# Minibinder mutations against phosphoribosyl-dephospho-CoA transferase

The target is phosphoribosyl-dephospho-CoA transferase.

Target sequence: MIDSAFVVLPHDLLWGMPLSALPDDAPQWAVDTLLAGQPVVVRRQAMPAGQVAVGLRGRGREQRYAASMWLTNVYRRVTPEQLIDCPSEHIQDWPALRALRQVRPVMDALERVWGVGGSAGFELASGIAALNQDSDLDLILRTPAPFSRRCAAELVEALAASVCRVDVQLQLDQGAVALREWARPAGRVLLKTASGARLVSDPWHLAEVCA

Starting binder sequence: GFEPTPRQRQFIAFVRRYFRNRKAELAEELAASDDPERMRRKVERDLAEDARREKYHIKRLREEPD

This is the structural model for those sequences.
């Protein structure tokens, strides 16, 4: 019973994708993830109305499968923002989870909406093992209002003190930019949009006609 | 509690710089406003709120385990 204004965002986790949404030649591991009740991850790709681009993830790093599903099939949604509280009693204290606890006060201090994506978000939301000793911490920072290059560089430097690599994606209405790219002192950055990637000088102020 | 760790000191330094930069941004916003009396009141309110938030987050960084 999804409202016509229902919106999902890249990196959201969705439950409800039916087996029929996979093509007949889909790998068995992808079928198995749906049979096991695993969520799918929203991808940044334009889709016809009522559909959303998703990714299925398997146990191996190479096990990623691009698909789509109807929004009307979604029965549960977990957002990156819902995952910032890491349970203290969980069994494995992976470096990414320790980093999450350590950086939470810094991320909260930005007074912007932020959340957890990637393997950490997947494991926190689903309880399905996805982290290991070498996992990065992937964060989403919502930046509808501009975030300066200087602040980006300072944040990258601060986060470098974390016990594991922390990657932040700046999320805008128009798309996403890596924090590390925006932290460079000058130059164009790759803006990942629903229709593709483009190089831009300022993601918050796009030129109408780019060369 | 504790003496801050090197990591906590870096985080505290970042938070101080972040709120200092916000103060500069609010000053620029005021200077650019076409309704300066209304914008001045907004900026004063935002600065007071930011000062309380900065104090809170720095305290949290000093007192929470690393």
């Amino acid at each position: 019973m999804i409202d016509s204004a229902f919106v999902v965002l890249p990196h959201d986790l969705l439950w409800g994708m039916p087996l029929s949404a996979l093509p007949d030649d889909a790998p068995q591991w992808a079928v198995d993830t749906l049979l096991a009740g695993q969520p799918v991850v929203v991808r940044r790709q334009a889709m016809p109305a009522g559909q959303v681009a998703v990714g299925l993830r398997g146990r191996g790093r190479e096990q990623r499968y691009a698909a789509s599903m109807w929004l009307t099939n979604v029965y549960r949604r977990v957002t990156p923002e819902q995952l910032i509280d890491c349970p203290s009693e969980h069994i494995q204290d992976w470096p990414a989870l320790r980093a999450l606890r350590q950086v939470r006060p810094v991320m909260d201090a930005l007074e912007r909406v932020w959340g957890v994506g990637g393997s950490a978000g997947f494991e926190l939301a689903s309880g399905i093992a996805a982290l290991n000793q070498d996992s990065d911490l992937d964060l989403i920072l919502r930046t509808p209002a501009p975030f300066s290059r200087r602040c980006a560089a300072e944040l990258v430097e601060a986060l470098a003190a974390s016990v594991c690599r922390v990657d932040v994606q700046l999320q805008l209405d128009q798309g996403a930019v890596a924090l590390r790219e925006w932290a460079r002192p000058a130059g164009r950055v790759l803006l990942k949009t629903a229709s593709g990637a483009r190089l831009v000088s300022d993601p918050w102020h796009l030129a109408e006609v780019c060369a | 509690g504790f003496e801050p760790t090197p990591r906590q000191r870096q985080f505290i330094a970042f938070v101080r710089r972040y709120f200092r930069n916000r103060k500069a941004e609010l000053a620029e916003e005021l200077a650019a406003s076409d309704d300066p009396e209304r914008m001045r009141r907004k900026v004063e309110r935002d600065l007071a709120e930011d000062a309380r938030r900065e104090k809170y987050h720095i305290k949290r960084l000093r007192e929470e385990p690393d």

All structures and outcomes here come from computed predictions, and none has been checked by experiment.

## Round 1

What happens with R7Y, V15A, H57R and L61M? On the binder's first helix, Arg7 contacts target Gln102 and hydrogen-bonds to the Ala161 backbone, while Val15 meets target Ala109. On its second, His57 touches target Asp108, Ala109 and Glu111, and Leu61 rests on target Pro105.

Result: The variant ranks far worse than the starting design, which remains the reference. No reliable binding arrangement emerges, so contacts cannot show which mutation is responsible.

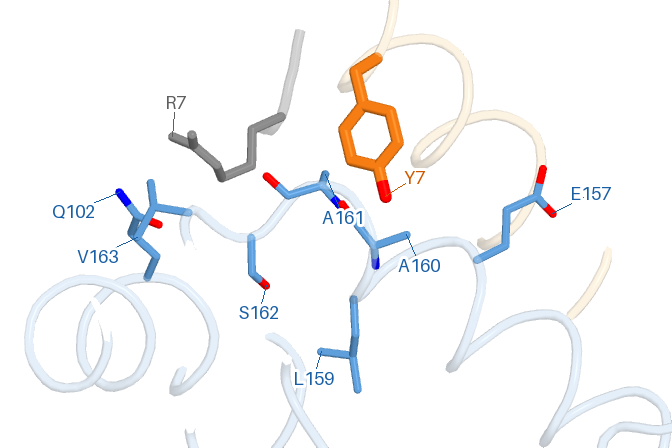
R7Y overlaid on the earlier pose near target Gln102 and Ala161, with the old side chain gray, the new one orange and target residues blue. Only one of the repeated predictions is pictured each time, with dashes for its possible hydrogen bonds; the text counts only contacts that most of the models share.

## Round 2

How do R7A and N21T fare? Both lie on the binder's first helix, where Arg7 engages target Gln102 and Ala161, and Asn21 hydrogen-bonds to target Glu154.

Result: The pair is inferior to the reference by the score. Binder Ala7 has no lasting contact, and Thr21 meets target Arg150. The binder shifts, moving its Phe11 off target Gln102, Val103 and Ala158 toward Pro105 and Ala109. The long arginine may help position the helix, though its effect is not isolated.

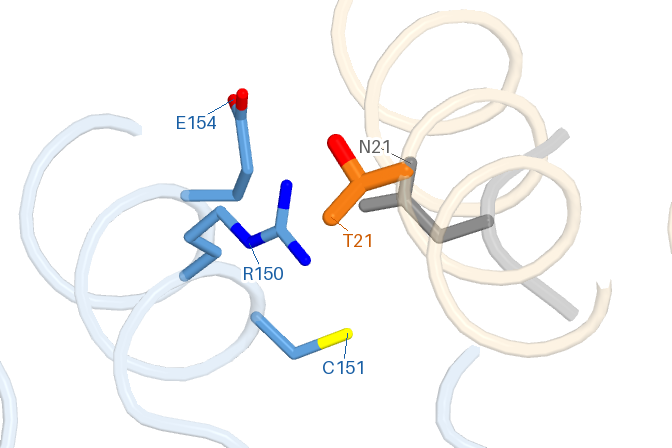
N21T beside target Arg150, Cys151 and Glu154.

## Round 3

What do Q10R and E64T do? Binder Gln10, on the first helix, only grazes target Glu157 and Ala161. Binder Glu64, in the terminal loop, just reaches target Pro105.

Result: This design ranks better and becomes the reference, carrying both mutations forward. Binder Arg10 hydrogen-bonds to the backbone of target Glu157 and lies against Ala161, while binder Thr64 contacts target Gln102. Arginine's reach plausibly suits this spot, but either mutation could contribute.

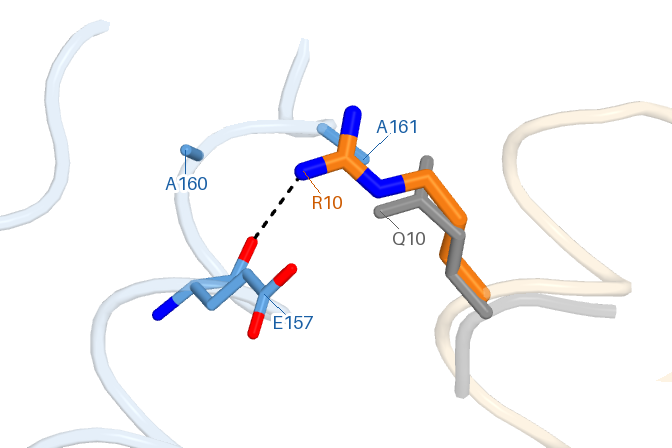
Q10R with target Glu157, Ala160 and Ala161.

## Round 4

What follows from R10F alone? The binder's Arg10 donates a hydrogen bond to the target's Glu157 backbone and leans on its Ala161.

Result: The mutation is predicted to be harmful and is dropped. Binder Phe10 still touches target Ala161, but its ring cannot make the hydrogen bond. That suggests the polar tip of arginine matters beyond its bulk.

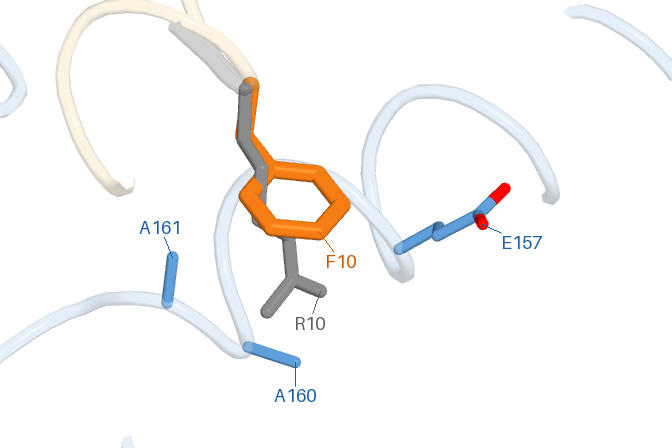
R10F near target Glu157, Ala160 and Ala161.

## Round 5

How does the reference respond to R10Q and F11D? Binder Arg10 contacts target Glu157 and Ala161. Its helix neighbor Phe11 sits among target Gln102, Val103, Val106 and Ala158.

Result: By the score, the variant is far inferior. The binder adopts a different pose, with its Gln10 making no consistent contact and its Asp11 touching target Gly196 and hydrogen-bonding to the Ala197 backbone. Since the starting design occupies the usual site with glutamine at position 10, the likelier cause is a charge placed against a largely nonpolar patch.

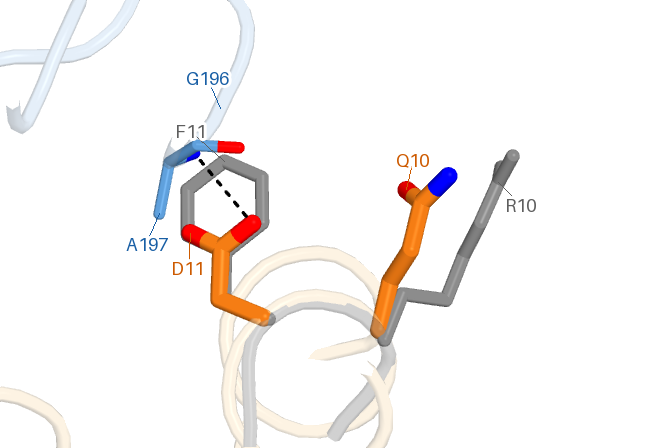
F11D and R10Q, with the old binder overlaid on the new pose near target Gly196 and Ala197.

## Round 6

Where do R17N and Y18I rank? On the binder's first helix, Arg17 lies against target Glu154. Binder Tyr18 contacts target Ala109, Leu110 and Cys151, and hydrogen-bonds to the Leu110 backbone.

Result: They rank worse, so the reference stands. Binder Asn17 hydrogen-bonds to target Glu154, and the backbone of binder Pro65 gains a bond to target Gln102. Binder Ile18 keeps target Ala109 and Leu110 but loses Cys151 and the hydrogen bond. Losing tyrosine's length and hydroxyl may outweigh the gains.

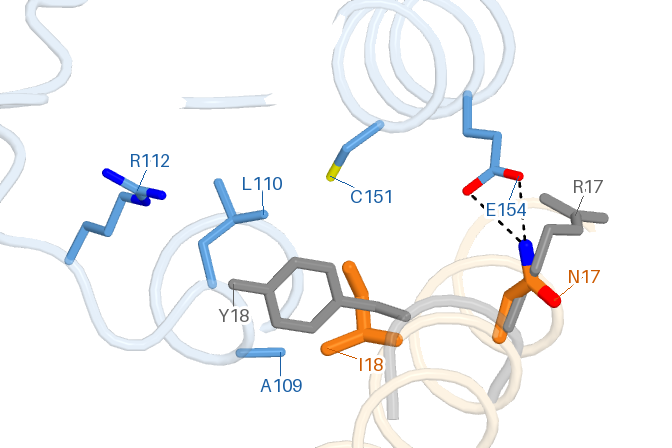
Y18I and R17N with target Ala109, Leu110, Cys151 and Glu154.

## Round 7

What comes of R17A, D46Q, E49R and T64V? Binder Arg17 touches target Glu154, and the binder's loop residue Thr64 touches target Gln102. Asp46 and Glu49, on its second helix, have no regular target partner.

Result: The set is predicted to be helpful, and all four mutations enter the reference. Binder Ala17 only brushes target Glu154, and the other new residues make no persistent contact, although the backbone of binder Asp66 now hydrogen-bonds to target Gln102. These contacts do not clearly explain the gain. Less negative charge on the second helix might suit a site bearing target Asp108 and Glu111.

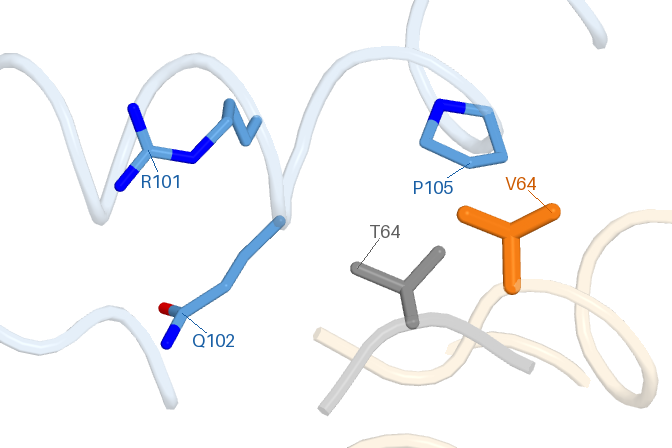
T64V near target Arg101, Gln102 and Pro105.

## Round 8

What is the effect of F14M with H57M? Phe14, on the binder's first helix, nestles among target Val106, Leu110, Glu154, Leu155 and Ala158. Binder His57 contacts target Asp108 and Ala109 and hydrogen-bonds to Glu111.

Result: The pair ranks far worse than the reference, and the binder cannot be placed with confidence. Flexible methionine may fill the space between the target helices less well than a broad ring, but the two mutations are not tested separately.

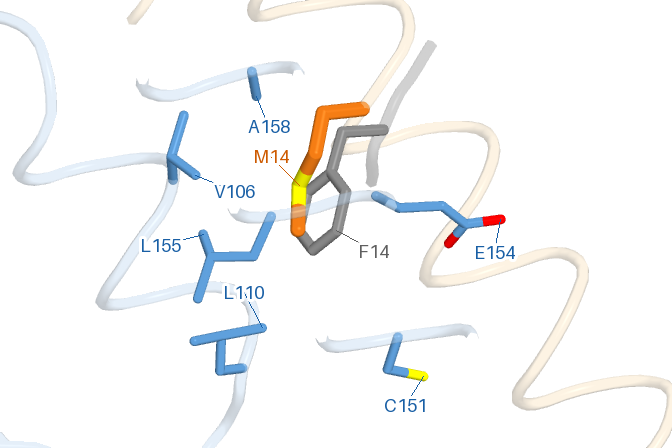
F14M among target Val106, Leu110, Cys151, Glu154, Leu155 and Ala158.

## Round 9

How does D66N compare? Asp66 ends the binder's terminal loop and hydrogen-bonds through its backbone to target Gln102.

Result: The mutation is predicted to be harmless but brings no gain, and it is not kept. Binder Asn66 only skims target Gln102, suggesting that neither this backbone bond nor the side chain's charge is essential.

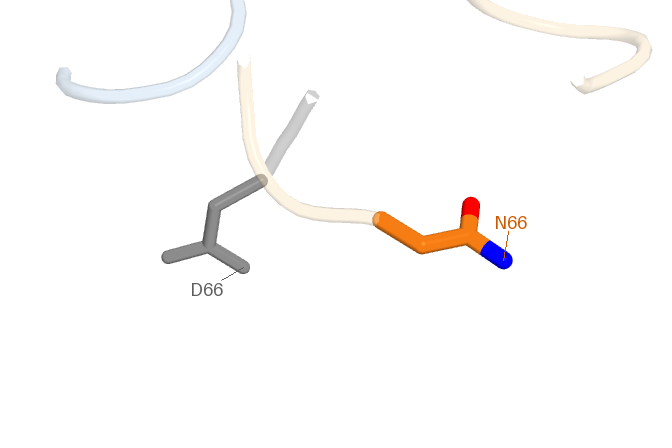
D66N, with the old binder overlaid on the new pose and no target residue near enough to draw.

## Round 10

What happens with R7P and Y18R? Binder Arg7 contacts target Gln102 and Ala161, and binder Tyr18 contacts target Leu110 and Cys151. Each also hydrogen-bonds to the target backbone.

Result: Together they are predicted to be very harmful. Binder Pro7 touches only target Ala161, while binder Arg18 keeps the bond to target Leu110 without the ring's packing. Binder Phe11 trades target Val103 for Ala161, and binder His57 and Asp66 lose their hydrogen bonds. Thinner packing at both ends of the contact stretch is a likely cause, and proline may also disturb the helix.

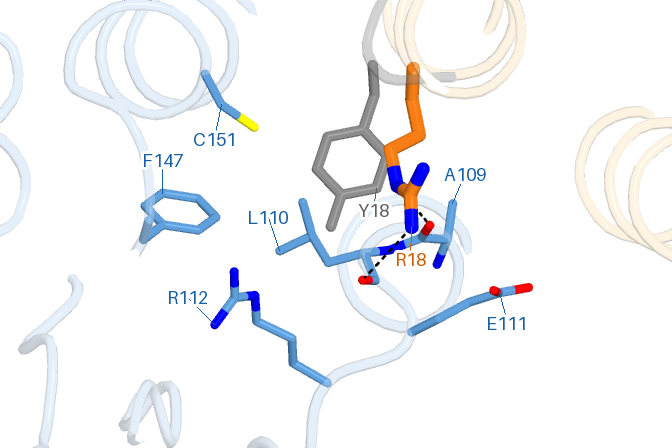
Y18R beside target Ala109, Leu110, Glu111 and Cys151.

## Round 11

What does L61I do? Leu61, on the binder's second helix, rests against target Pro105.

Result: The variant is superior by the score and becomes the reference. Binder Ile61 reaches target Val106 as well as Pro105, and the backbone of binder Pro65 hydrogen-bonds to target Gln102. Meanwhile, binder Arg7 loses its bond to target Ala161, and target Glu111 loses its bond to binder His57 and its packing against binder Arg53. Isoleucine's branching seems to fit this nonpolar spot well enough to offset those losses.

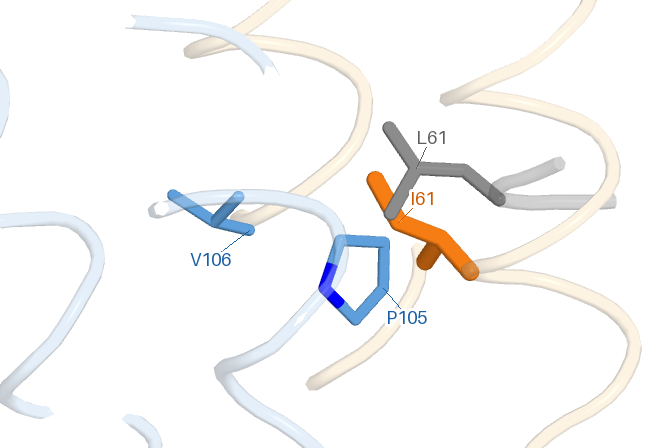
L61I with target Pro105 and Val106.

## Round 12

How does N21D fare? In the reference, Asn21 on the binder's first helix makes only glancing contact with target Arg150 and Glu154.

Result: It ranks about the same, and the reference is unchanged. Binder Asp21 sits near the like charge of target Glu154, but any repulsion probably costs little at the edge of the interface.

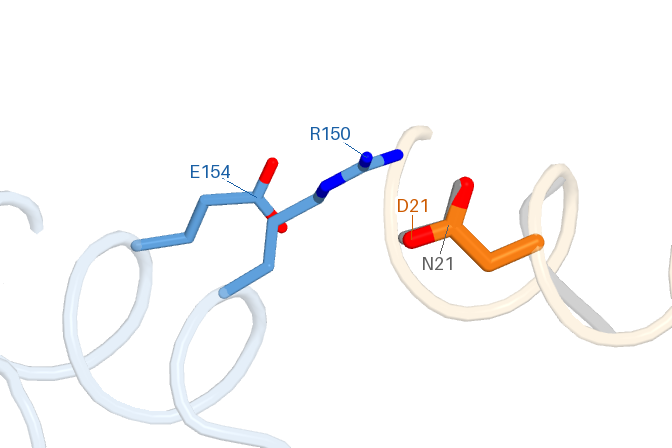
N21D near target Arg150 and Glu154.

## Round 13

What follows from F11I and H57F? Binder Phe11 contacts target Gln102, Val103, Val106 and Ala158, while binder His57 lies against target Asp108 and Ala109.

Result: This variant is far inferior to the reference by the score, and its placement on the target is uncertain. Position 11 may need an aromatic ring's size and shape as well as nonpolar character, although H57F could share the blame.

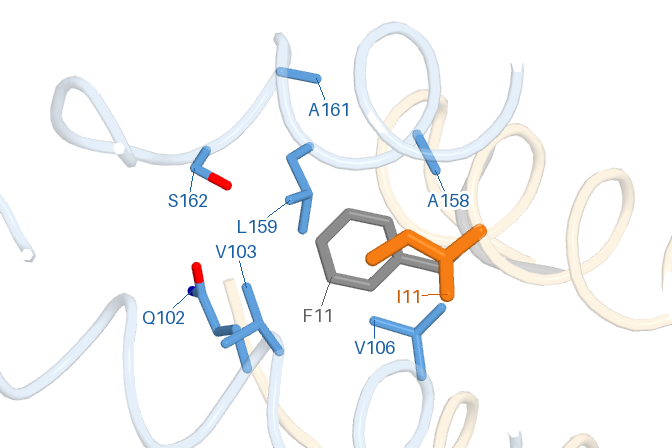
F11I among target Gln102, Val103, Val106 and Ala158.

## Round 14

Where do F11D, E54M, R60M and V64D rank? Binder Phe11 covers the patch around target Val103 and Val106, and binder Val64 now touches target Gln102. On the binder's second helix, Glu54 has no regular partner, while Arg60 rests on target Pro105 and forms a salt bridge with Asp108, close to the like-charged Arg104.

Result: They rank far worse than the reference and yield no dependable pose. As in round 5, aspartate at position 11 is a plausible cause, and removing the salt bridge may add to the damage.

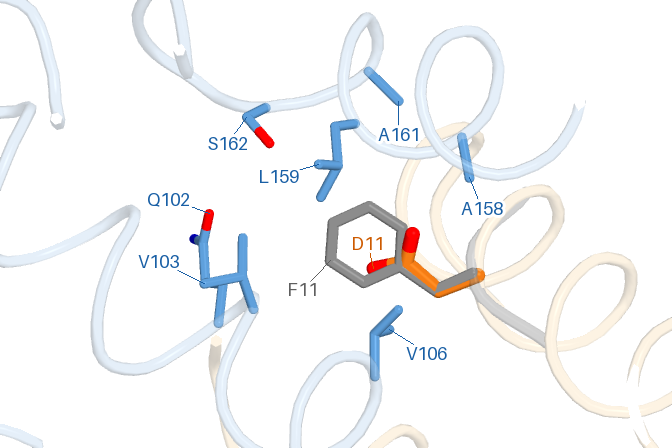
F11D overlaid on the earlier pose near target Gln102, Val103, Val106 and Ala158.

## Round 15

What is the effect of H57E alone? Binder His57 lies on the second helix against target Asp108 and Ala109.

Result: The variant is about level with the reference by the score and is not adopted. Binder Glu57 contacts target Pro105 and Ala109 near the like-charged Asp108, and binder Phe19 gains contact with target Ala109. New packing may balance the repulsion. Histidine itself appears dispensable, which hints that the accompanying mutations matter in rounds 1, 8 and 13.

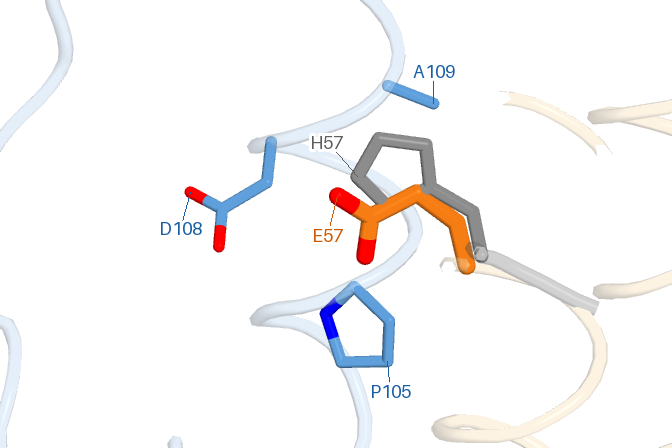
H57E beside target Pro105, Asp108 and Ala109.

## Which design ranks highest?

The reference from round 11 is the best overall and ranks far better than the start. It carries Q10R, R17A, D46Q, E49R, L61I and E64V, the last by way of threonine.

Final sequence: GFEPTPRQRRFIAFVRAYFRNRKAELAEELAASDDPERMRRKVERQLARDARREKYHIKRIREVPD

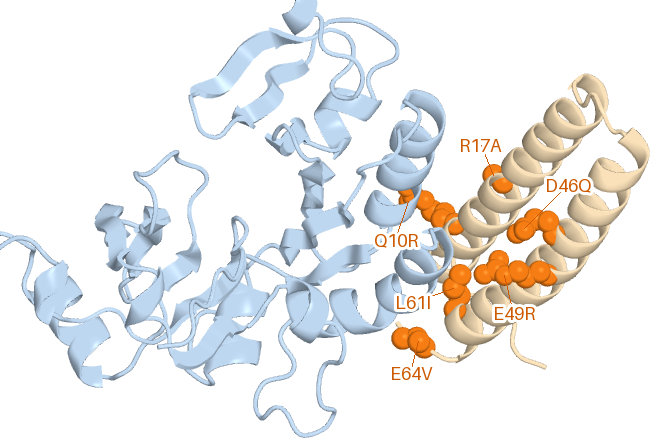
The final complex, with the target pale blue, the binder pale orange and side chains that differ from the start as orange spheres.

## What does this target want from a binder?

The predictions favor an aromatic face on the binder's first helix. Its Phe11 and Phe14 cover the nonpolar surface formed by target Val103, Val106, Leu110, Leu155 and Ala158, and its Tyr18 adds packing and a hydrogen bond to the target's Leu110 backbone. Long arginines flank this core: binder Arg7 lies along target Gln102 and Ala161, and binder Arg10 bonds to the backbone of target Glu157.

On the second helix, they favor isoleucine over leucine at position 61, against target Pro105 and Val106. Positive side chains appear to suit the acidic rim. In the final model, binder Arg60 pairs with target Asp108, and binder Arg22, Arg49 and Arg53 pair with target Glu111. Binder positions 21, 57 and 66 each tolerate the single mutation tried there.

The predictions argue against phenylalanine at binder position 10. They also disfavor replacing binder Arg7 or the three core aromatics, notably with a negative charge at position 11, although that evidence comes from combined mutations.